# Nanobody substitutions at the surface of RelE

Target, the bacterial addiction module toxin RelE: MYRIVLSKEASKYYRKADKATQKRLDNALDRLSSNPFDTQHYDIKRLHEPLKGLWRFRVGKLRVIYRVEKKVMQVQIVTICSRGEAY

Starting nanobody binder, numbered sequentially along its chain: QVQLQESGGGLVQAGDSLRLSCAASGRSISTYTIGWFRQAPGKEREFVAGIIGRYGVTHYADFVKGRFTISRDNVKNTVYLQMNSLKPEDTAVYYCAAGDLYGKIKSAEEKAYWGQGTQVTVSS

Predicted structure:
């Protein structure tokens, strides 16, 4: 399983979110920990320029932007935002 | 029901480091939000650092300014507070607390489980 690490920006979003959203985020992070590449079963996409090397997982109105470091089995959460917010 | 025991306090000089431990028994700390609080004589208990959710999202009070680091070891069922560059104003009794896995623990929250505290004294 991949270890999940949140950036300062993503951590700020998480801790300011309400309890229900924090629970939904944990469930989304569980999915990424198990398989951050499962584009077939989940709304996961690899992103392109200017966000090359990043991925997006969409869960309802939430979007989780992340990078995968395979060498250390780590998913780095770069940003969390809701629909209509910039990356 | 979880029971919390703080340790690692003591008397140190300004600039020194200490590592506080909060050992939990009864329940896994992974099922709680864990916070460190402190109370100096004549002052209200104030938030220091917290760790929220299954993935351990950390949060720090502004006065920490990068000097302290909270961490969690689910195997040892223990939360740590690494305290670096200690100042005399950090002198206080330090408490750990466990609350609902999501949300924040407030300093006056009756539903949280609190430890007995550990004294940290920083001399100039």
């Amino acid at each position: 399983m991949y270890r999940i690490v949140l950036s300062k920006e993503a951590s700020k979003y998480y801790r300011k979110a309400d309890k229900a959203t924090q629970k939904r985020l944990d469930n989304a992070l569980d999915r990424l920990s198990s398989n951050p590449f499962d584009t077939q079963h989940y709304d996961i996409k690899r992103l392109h320029e200017p966000l090359k090397g990043l991925w997006r997982f969409r869960v309802g109105k939430l979007r989780v932007i992340y990078r995968v470091e395979k060498k250390v089995m780590q998913v780095q959460i770069v940003t969390i935002c809701s629909r209509g917010e910039a990356y | 029901q979880v029971q919390l025991q703080e340790s690692g306090g003591g008397l140190v000089q300004a600039g020194d480091s200490l590592r506080l431990s909060c050992a939990a028994s009864g329940r896994s700390i992974s099922t709680y939000t864990i916070g460190w609080f402190r109370q100096a004589p004549g002052k209200e208990r104030e938030f220091v650092a917290g760790i929220i959710g299954r993935y351990g999202v950390t949060h720090y009070a502004d006065f920490v300014k990068g000097r302290f680091t909270i961490s969690r070891d689910n195997v040892k069922n223990t939360v740590y507070l690494q305290m670096n560059s200690l100042k005399p104003e950090d002198t206080a009794v330090y408490y750990c607390a466990a609350g609902d896995l999501y949300g924040k623990i407030k300093s006056a929250e009756e539903k949280a489980y609190w430890g007995q505290g550990t004294q940290v004294t920083v001399s100039s």

All structures and binding changes here are computed predictions, not measurements.

## The tyrosines of CDR2 and CDR3

Problem 1. Is Y55S worth making in the binder?

Solution. Probably not; binding is predicted to fall sharply. Binder Y55, in CDR2, rests against target I4, D26, L29 and D30, and hydrogen-bonds to both the side chain and backbone of D30. Serine keeps a hydroxyl but probably lacks the reach and bulk to do either job. The variant has no reliable pose, so its new contacts are unknown.

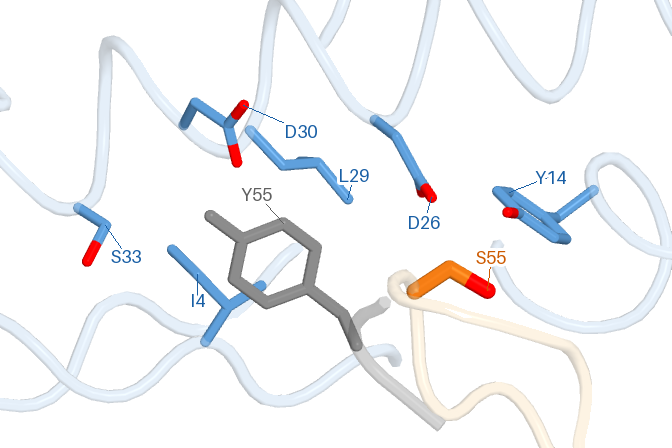
Y55S overlaid on the earlier pose near target I4, L29 and D30, with the old side chain gray, the new one orange and target residues blue. Each close-up shows one of several predicted models, with close polar atoms joined by dashes; the text follows the consensus of the predictions, so the two can differ.

Problem 2. Should I expect G53T, Y55F and Y102M together to leave binding intact?

Solution. No, expect a large change for the worse. Binder Y102, in CDR3, lies against target K19, Q22, K23 and D26, hydrogen-bonding to D26. Both tyrosine hydroxyls disappear while the binder's G53 gains bulk. With no dependable pose, the blame cannot be divided.

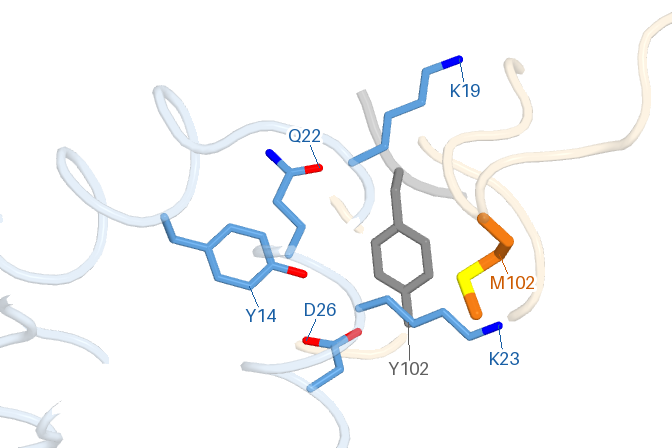
Y102M overlaid on the earlier pose near target K19, Q22, K23 and D26.

Problem 3. Does Y102K undermine what the working design, the best so far, does well?

Solution. Yes, predicted binding suffers badly, and placement is uncertain. Lysine could in principle pair with target D26, but it gives up the broad ring lying against the helix and brings positive charge near target K19 and K23.

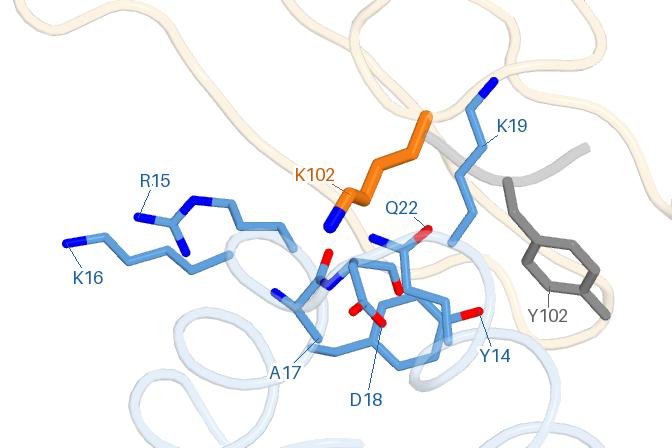
Y102K overlaid on the earlier pose near target Y14, K19 and Q22.

Problem 4. Do I52Q, Y55L and Y102Q strengthen binding?

Solution. No, modelled binding gets far weaker. Binder I52, in CDR2, makes a nonpolar contact with target Y14. This round makes that position polar and removes both tyrosine rings. No clear pose emerges, and any of the three could contribute.

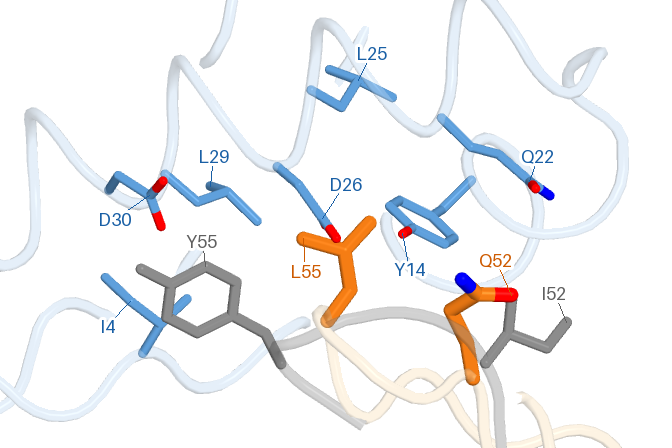
Y55L and I52Q overlaid on the earlier pose near target I4, Y14, L29 and D30.

Problem 5. Is Y102E worth trying?

Solution. Probably not; a steep drop is predicted, without a trustworthy pose. Glutamate might suit target K19 and K23, but it could repel D26, the tyrosine's hydrogen-bond partner. Since both charges fare poorly, the lost ring and hydroxyl are the likelier explanation.

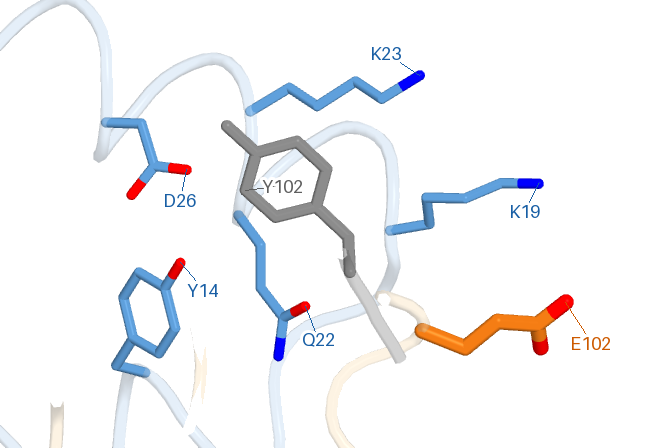
Y102E with target K19, Q22, K23 and D26.

## CDR2 along the target helices

Problem 6. Should I expect I52L, T58P and K106R to change binding?

Solution. No, expect it to stay about the same. Binder L52 keeps the contact with target Y14 and adds R15. Binder T58 only grazed R15, whereas P58 hydrogen-bonds to it through the backbone. Neither residue at binder position 106 touches the target consistently. Meanwhile, binder G103 loses its backbone hydrogen bond to target Q22, so gains and losses may cancel. The working design is unchanged.

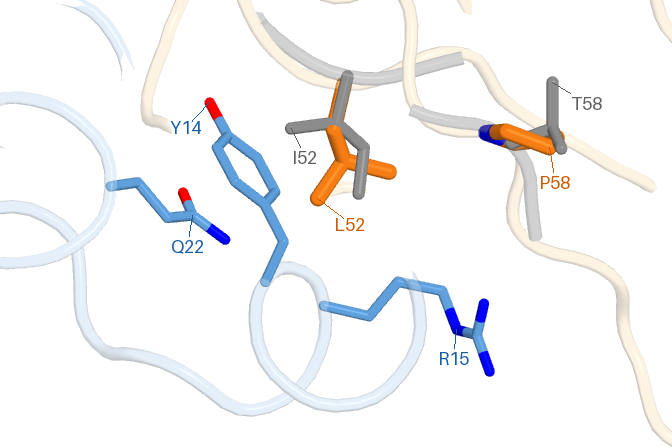
I52L and T58P with target Y14, R15 and Q22.

Problem 7. Does Y55D undermine the working design?

Solution. Yes, severely, according to the prediction, which settles on no firm pose. Aspartate is probably too short and polar to cover target I4 and L29, and it puts negative charge near target D26 and D30.

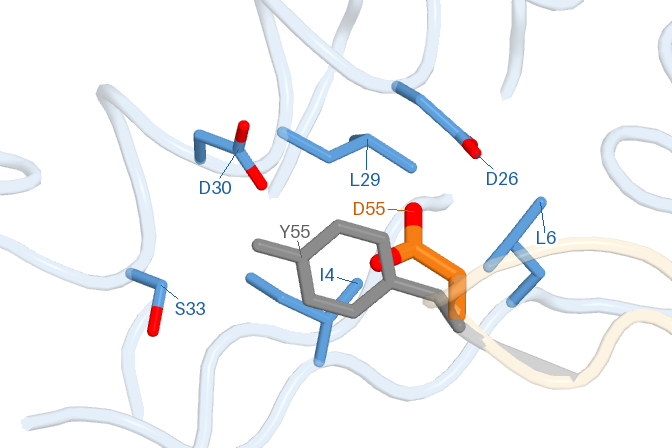
Y55D overlaid on the earlier pose near target I4, D26, L29 and D30.

Problem 8. Do I52D, G53P and R54K strengthen binding?

Solution. No, computed binding is much weaker and the pose is unresolved. Aspartate replaces a nonpolar contact with target Y14, proline restricts the CDR2 backbone, and lysine alters the binder's charged contact with target D30. This round cannot separate those effects.

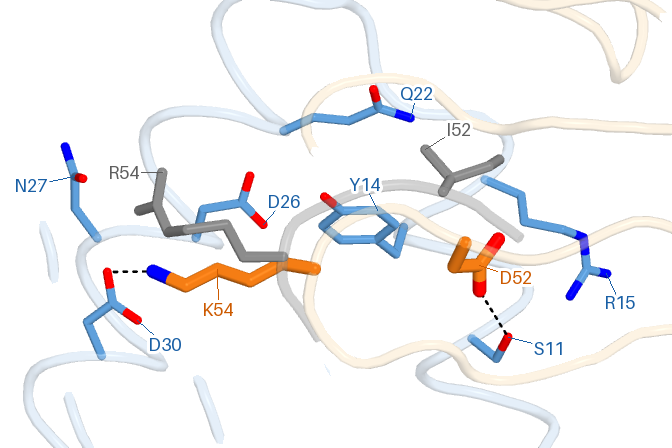
R54K and I52D with target Y14, D26, N27 and D30.

Problem 9. Is R54K worth making on its own?

Solution. Probably, yes. A gain in binding is predicted. Like the arginine, binder K54 forms a salt bridge with target D30 and a backbone hydrogen bond to D26. Its packing moves from D26 to D30, the hydrogen bond to target N27 goes, and binder Y55 stops leaning on D26. Positive charge still suits this acidic patch, though the contacts do not explain the gain. The working design now carries R54K, and round 8's loss probably involved its other substitutions.

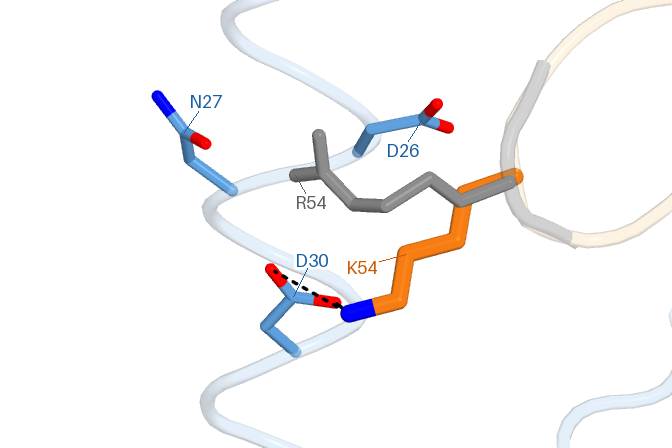
R54K with target D26, N27 and D30.

## Position 102 and the contacts with Y14, R15 and K19

Problem 10. Should I expect I52H, H59D and Y102K to leave binding intact?

Solution. No, expect it to worsen greatly, with no credible pose. Binder H59, in CDR2, touches and hydrogen-bonds to target R15. Aspartate could complement that arginine, but Y102K was already damaging alone, so this round says little about H59D or I52H.

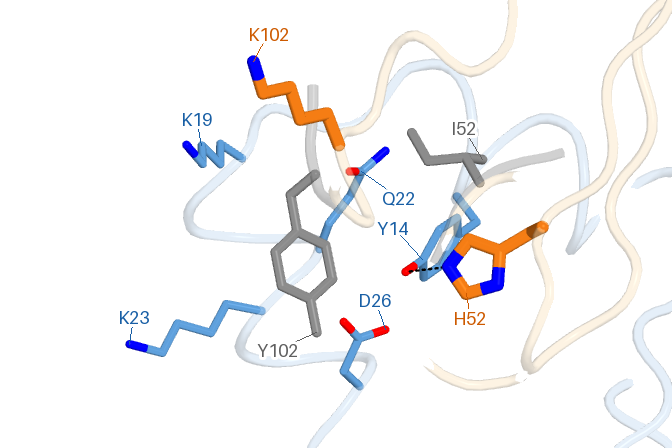
Y102K and I52H with target Y14, K19, K23 and D26.

Problem 11. Does Y102D undermine the working design?

Solution. Yes, a heavy loss is predicted, and the binder cannot be placed reliably. Like lysine and glutamate, aspartate offers no ring, and it probably cannot span the target surface from K19 to D26.

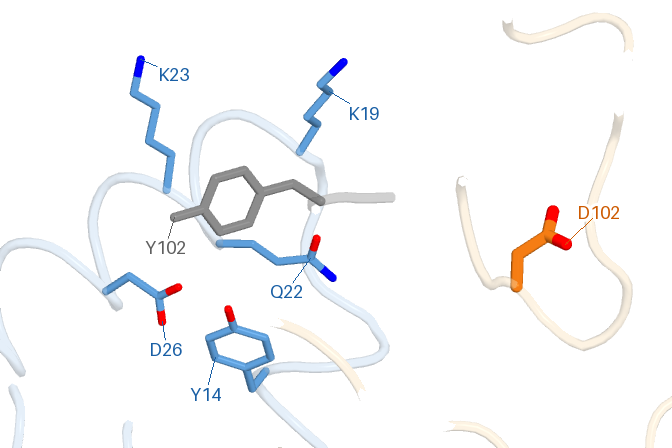
Y102D overlaid on the earlier pose near target K19, Q22, K23 and D26.

Problem 12. Do I52L, D100G and Y102S strengthen binding?

Solution. No, predicted binding drops a long way, leaving the pose in doubt. I52L was tolerated within round 6. Binder D100, in CDR3, initially formed a salt bridge with target K19 but only brushes it in the working design. Losing Y102 is therefore the main suspect, though it is not isolated here.

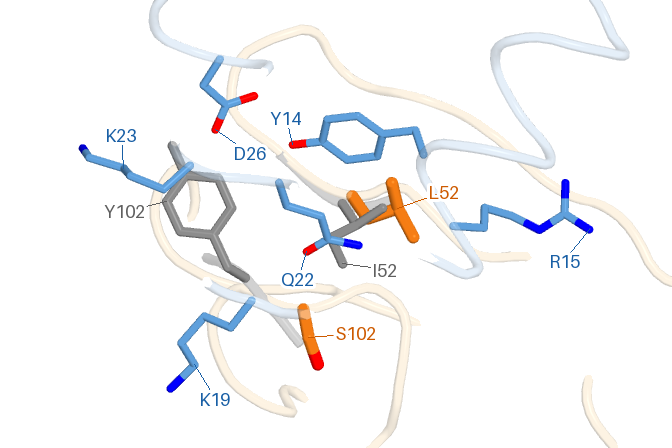
Y102S and I52L with target Y14, K19, Q22 and D26.

## CDR2 positions 53 to 59

Problem 13. Is G53T worth making on its own?

Solution. Probably not; binding is predicted to fall sharply, with no stable placement. Binder G53 makes only glancing contact with target Y14 and D26. A side chain may not fit there, or the loop may need a backbone shape that glycine adopts easily. This substitution alone could account for round 2.

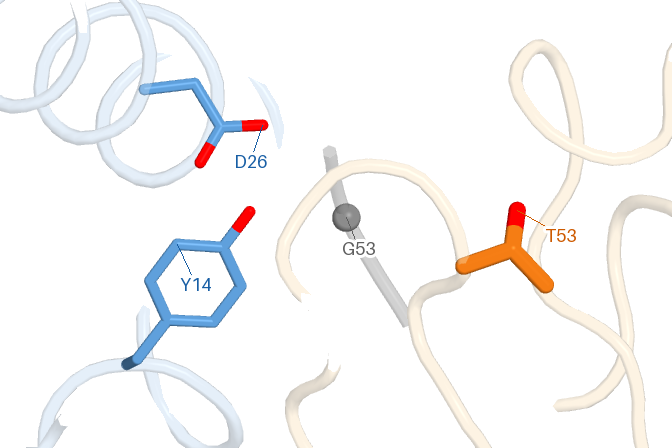
G53T overlaid on the earlier pose near target Y14 and D26.

Problem 14. Should I expect G53R, Y55K and Y102M to change binding?

Solution. Yes, expect a large change for the worse. The new positive charges might seem suited to target D26 and D30, but they cost the binder its glycine and one tyrosine, while methionine replaces the other. No convincing pose shows which matters most.

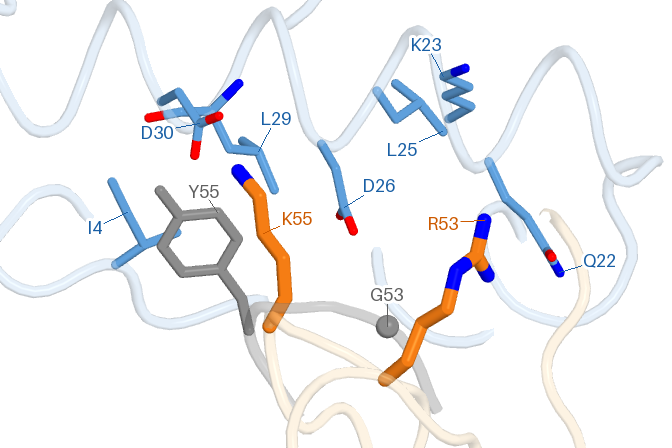
Y55K and G53R overlaid on the earlier pose near target I4, D26, L29 and D30.

Problem 15. Do G53L, Y55F and H59Q undermine the working design?

Solution. Yes, modelled binding is far poorer and the pose is uncertain. Phenylalanine keeps the ring but lacks a hydroxyl for target D30, and glutamine changes the partner of target R15. Leucine in place of binder G53 could explain the loss by itself, so the cost of Y55F remains unknown.

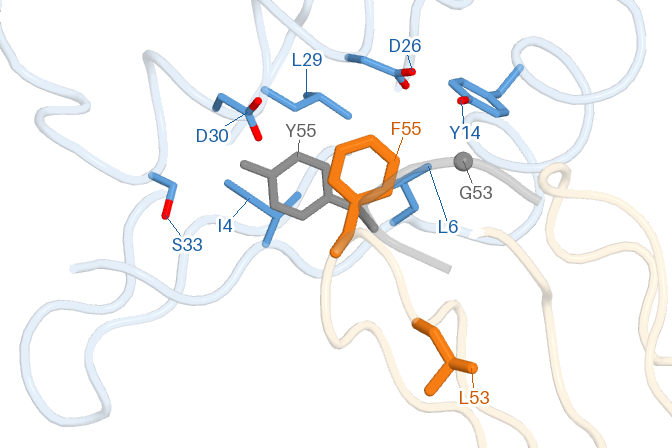
Y55F and G53L with target I4, Y14, D26, L29 and D30.

Problem 16. Do K54R, Y55S and H59N strengthen binding?

Solution. No, computed binding weakens greatly, without a well-defined pose. K54R restores the binder's original arginine, and asparagine alters the contact with target R15. Y55S is the likeliest cause, given its result alone in round 1.

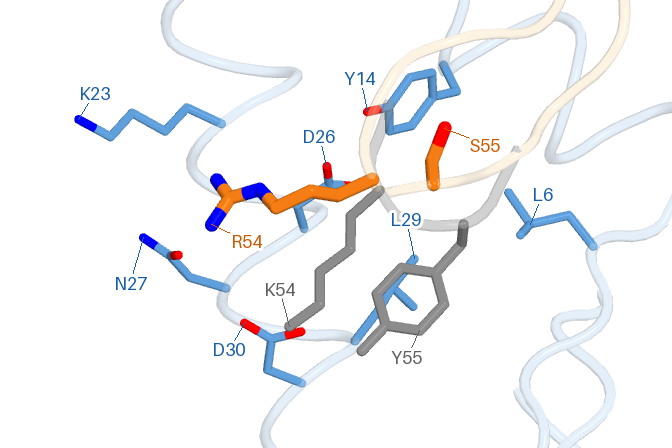
Y55S and K54R overlaid on the earlier pose near target D26, N27, L29 and D30.

## The acidic patch and the edges of the interface

Problem 17. Are T31D, K54R and I105V worth making together?

Solution. Probably, yes. Binding is predicted to improve. Binder R54 regains its packing against target D26 and its hydrogen bond to N27, keeping the backbone bond to D26 and the salt bridge with D30. Binder positions 31 (CDR1) and 105 (CDR3) have no lasting target contact before or after. Lysine beat arginine in round 9, so the restored contacts are not a sufficient explanation. The other substitutions may act indirectly, perhaps through loop shape or overall charge. All three enter the working design.

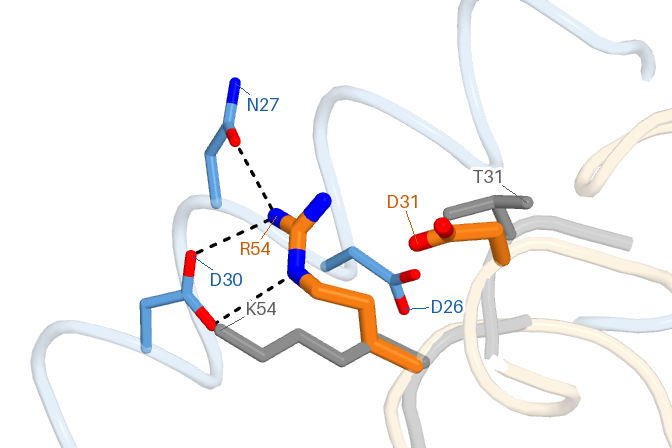
K54R and T31D, with target D26, N27 and D30.

Problem 18. Should I expect V57I to leave binding intact?

Solution. Yes, predicted binding is about the same. Binder V57, in CDR2, sits against target L6, S11 and Y14. Isoleucine keeps these contacts and also reaches R15. The site appears to accept either branched nonpolar side chain, and the working design keeps valine.

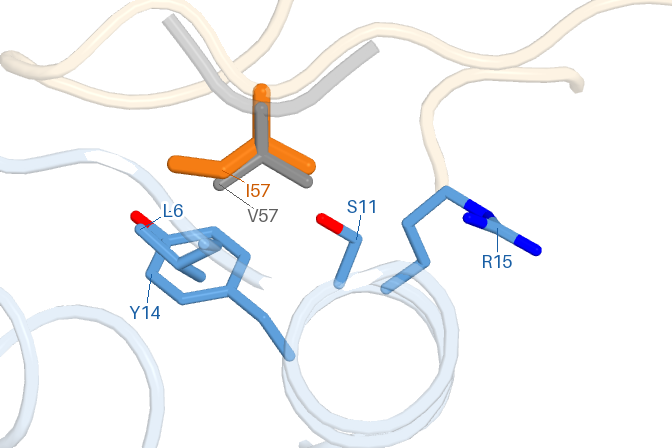
V57I with target L6, S11, Y14 and R15.

Problem 19. Does Y55R undermine the working design?

Solution. Yes, a large loss is predicted, with no secure pose. Arginine could pair with target D30 but is probably a poor cover for target I4 and L29. As with serine and aspartate, the tyrosine's combination of nonpolar ring and hydroxyl is gone.

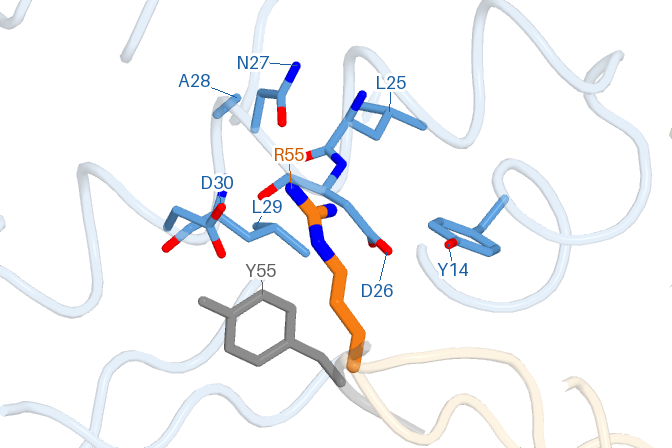
Y55R overlaid on the earlier pose near target D26, L29 and D30.

## What RelE wants from a binder

The best design overall comes from round 17: QVQLQESGGGLVQAGDSLRLSCAASGRSISDYTIGWFRQAPGKEREFVAGIIGRYGVTHYADFVKGRFTISRDNVKNTVYLQMNSLKPEDTAVYYCAAGDLYGKVKSAEEKAYWGQGTQVTVSS

It differs from the start only by T31D and I105V, since position 54 has returned to arginine. Its modelled interface is confident and its predicted binding is far better than the start's. Neither substitution was tried alone, and direct contacts do not explain their joint benefit.

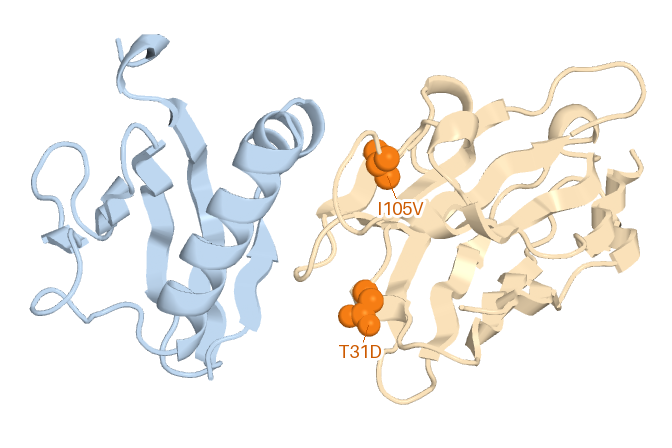
The final complex, with the target pale blue, the binder pale orange and the side chains that differ from the start as orange spheres.

The predictions favor two binder tyrosines. Y55 covers target I4 and L29 while hydrogen-bonding to D30, and Y102 lies along target K19, Q22 and K23 while hydrogen-bonding to D26. They also favor glycine at binder position 53 and a long, positive side chain at 54, arginine or lysine, facing target D30.

Around this core, moderately sized nonpolar residues at binder positions 52 and 57 suit target Y14 and its surroundings, with no predicted gain from simply adding contacts. Binder H59 hydrogen-bonds to target R15 and the backbone of binder G103 to target Q22, though neither was tested alone.

The predictions argue against adding a side chain at position 53, and against trading either tyrosine for a small or charged residue, even when an opposite charge lies nearby on the target.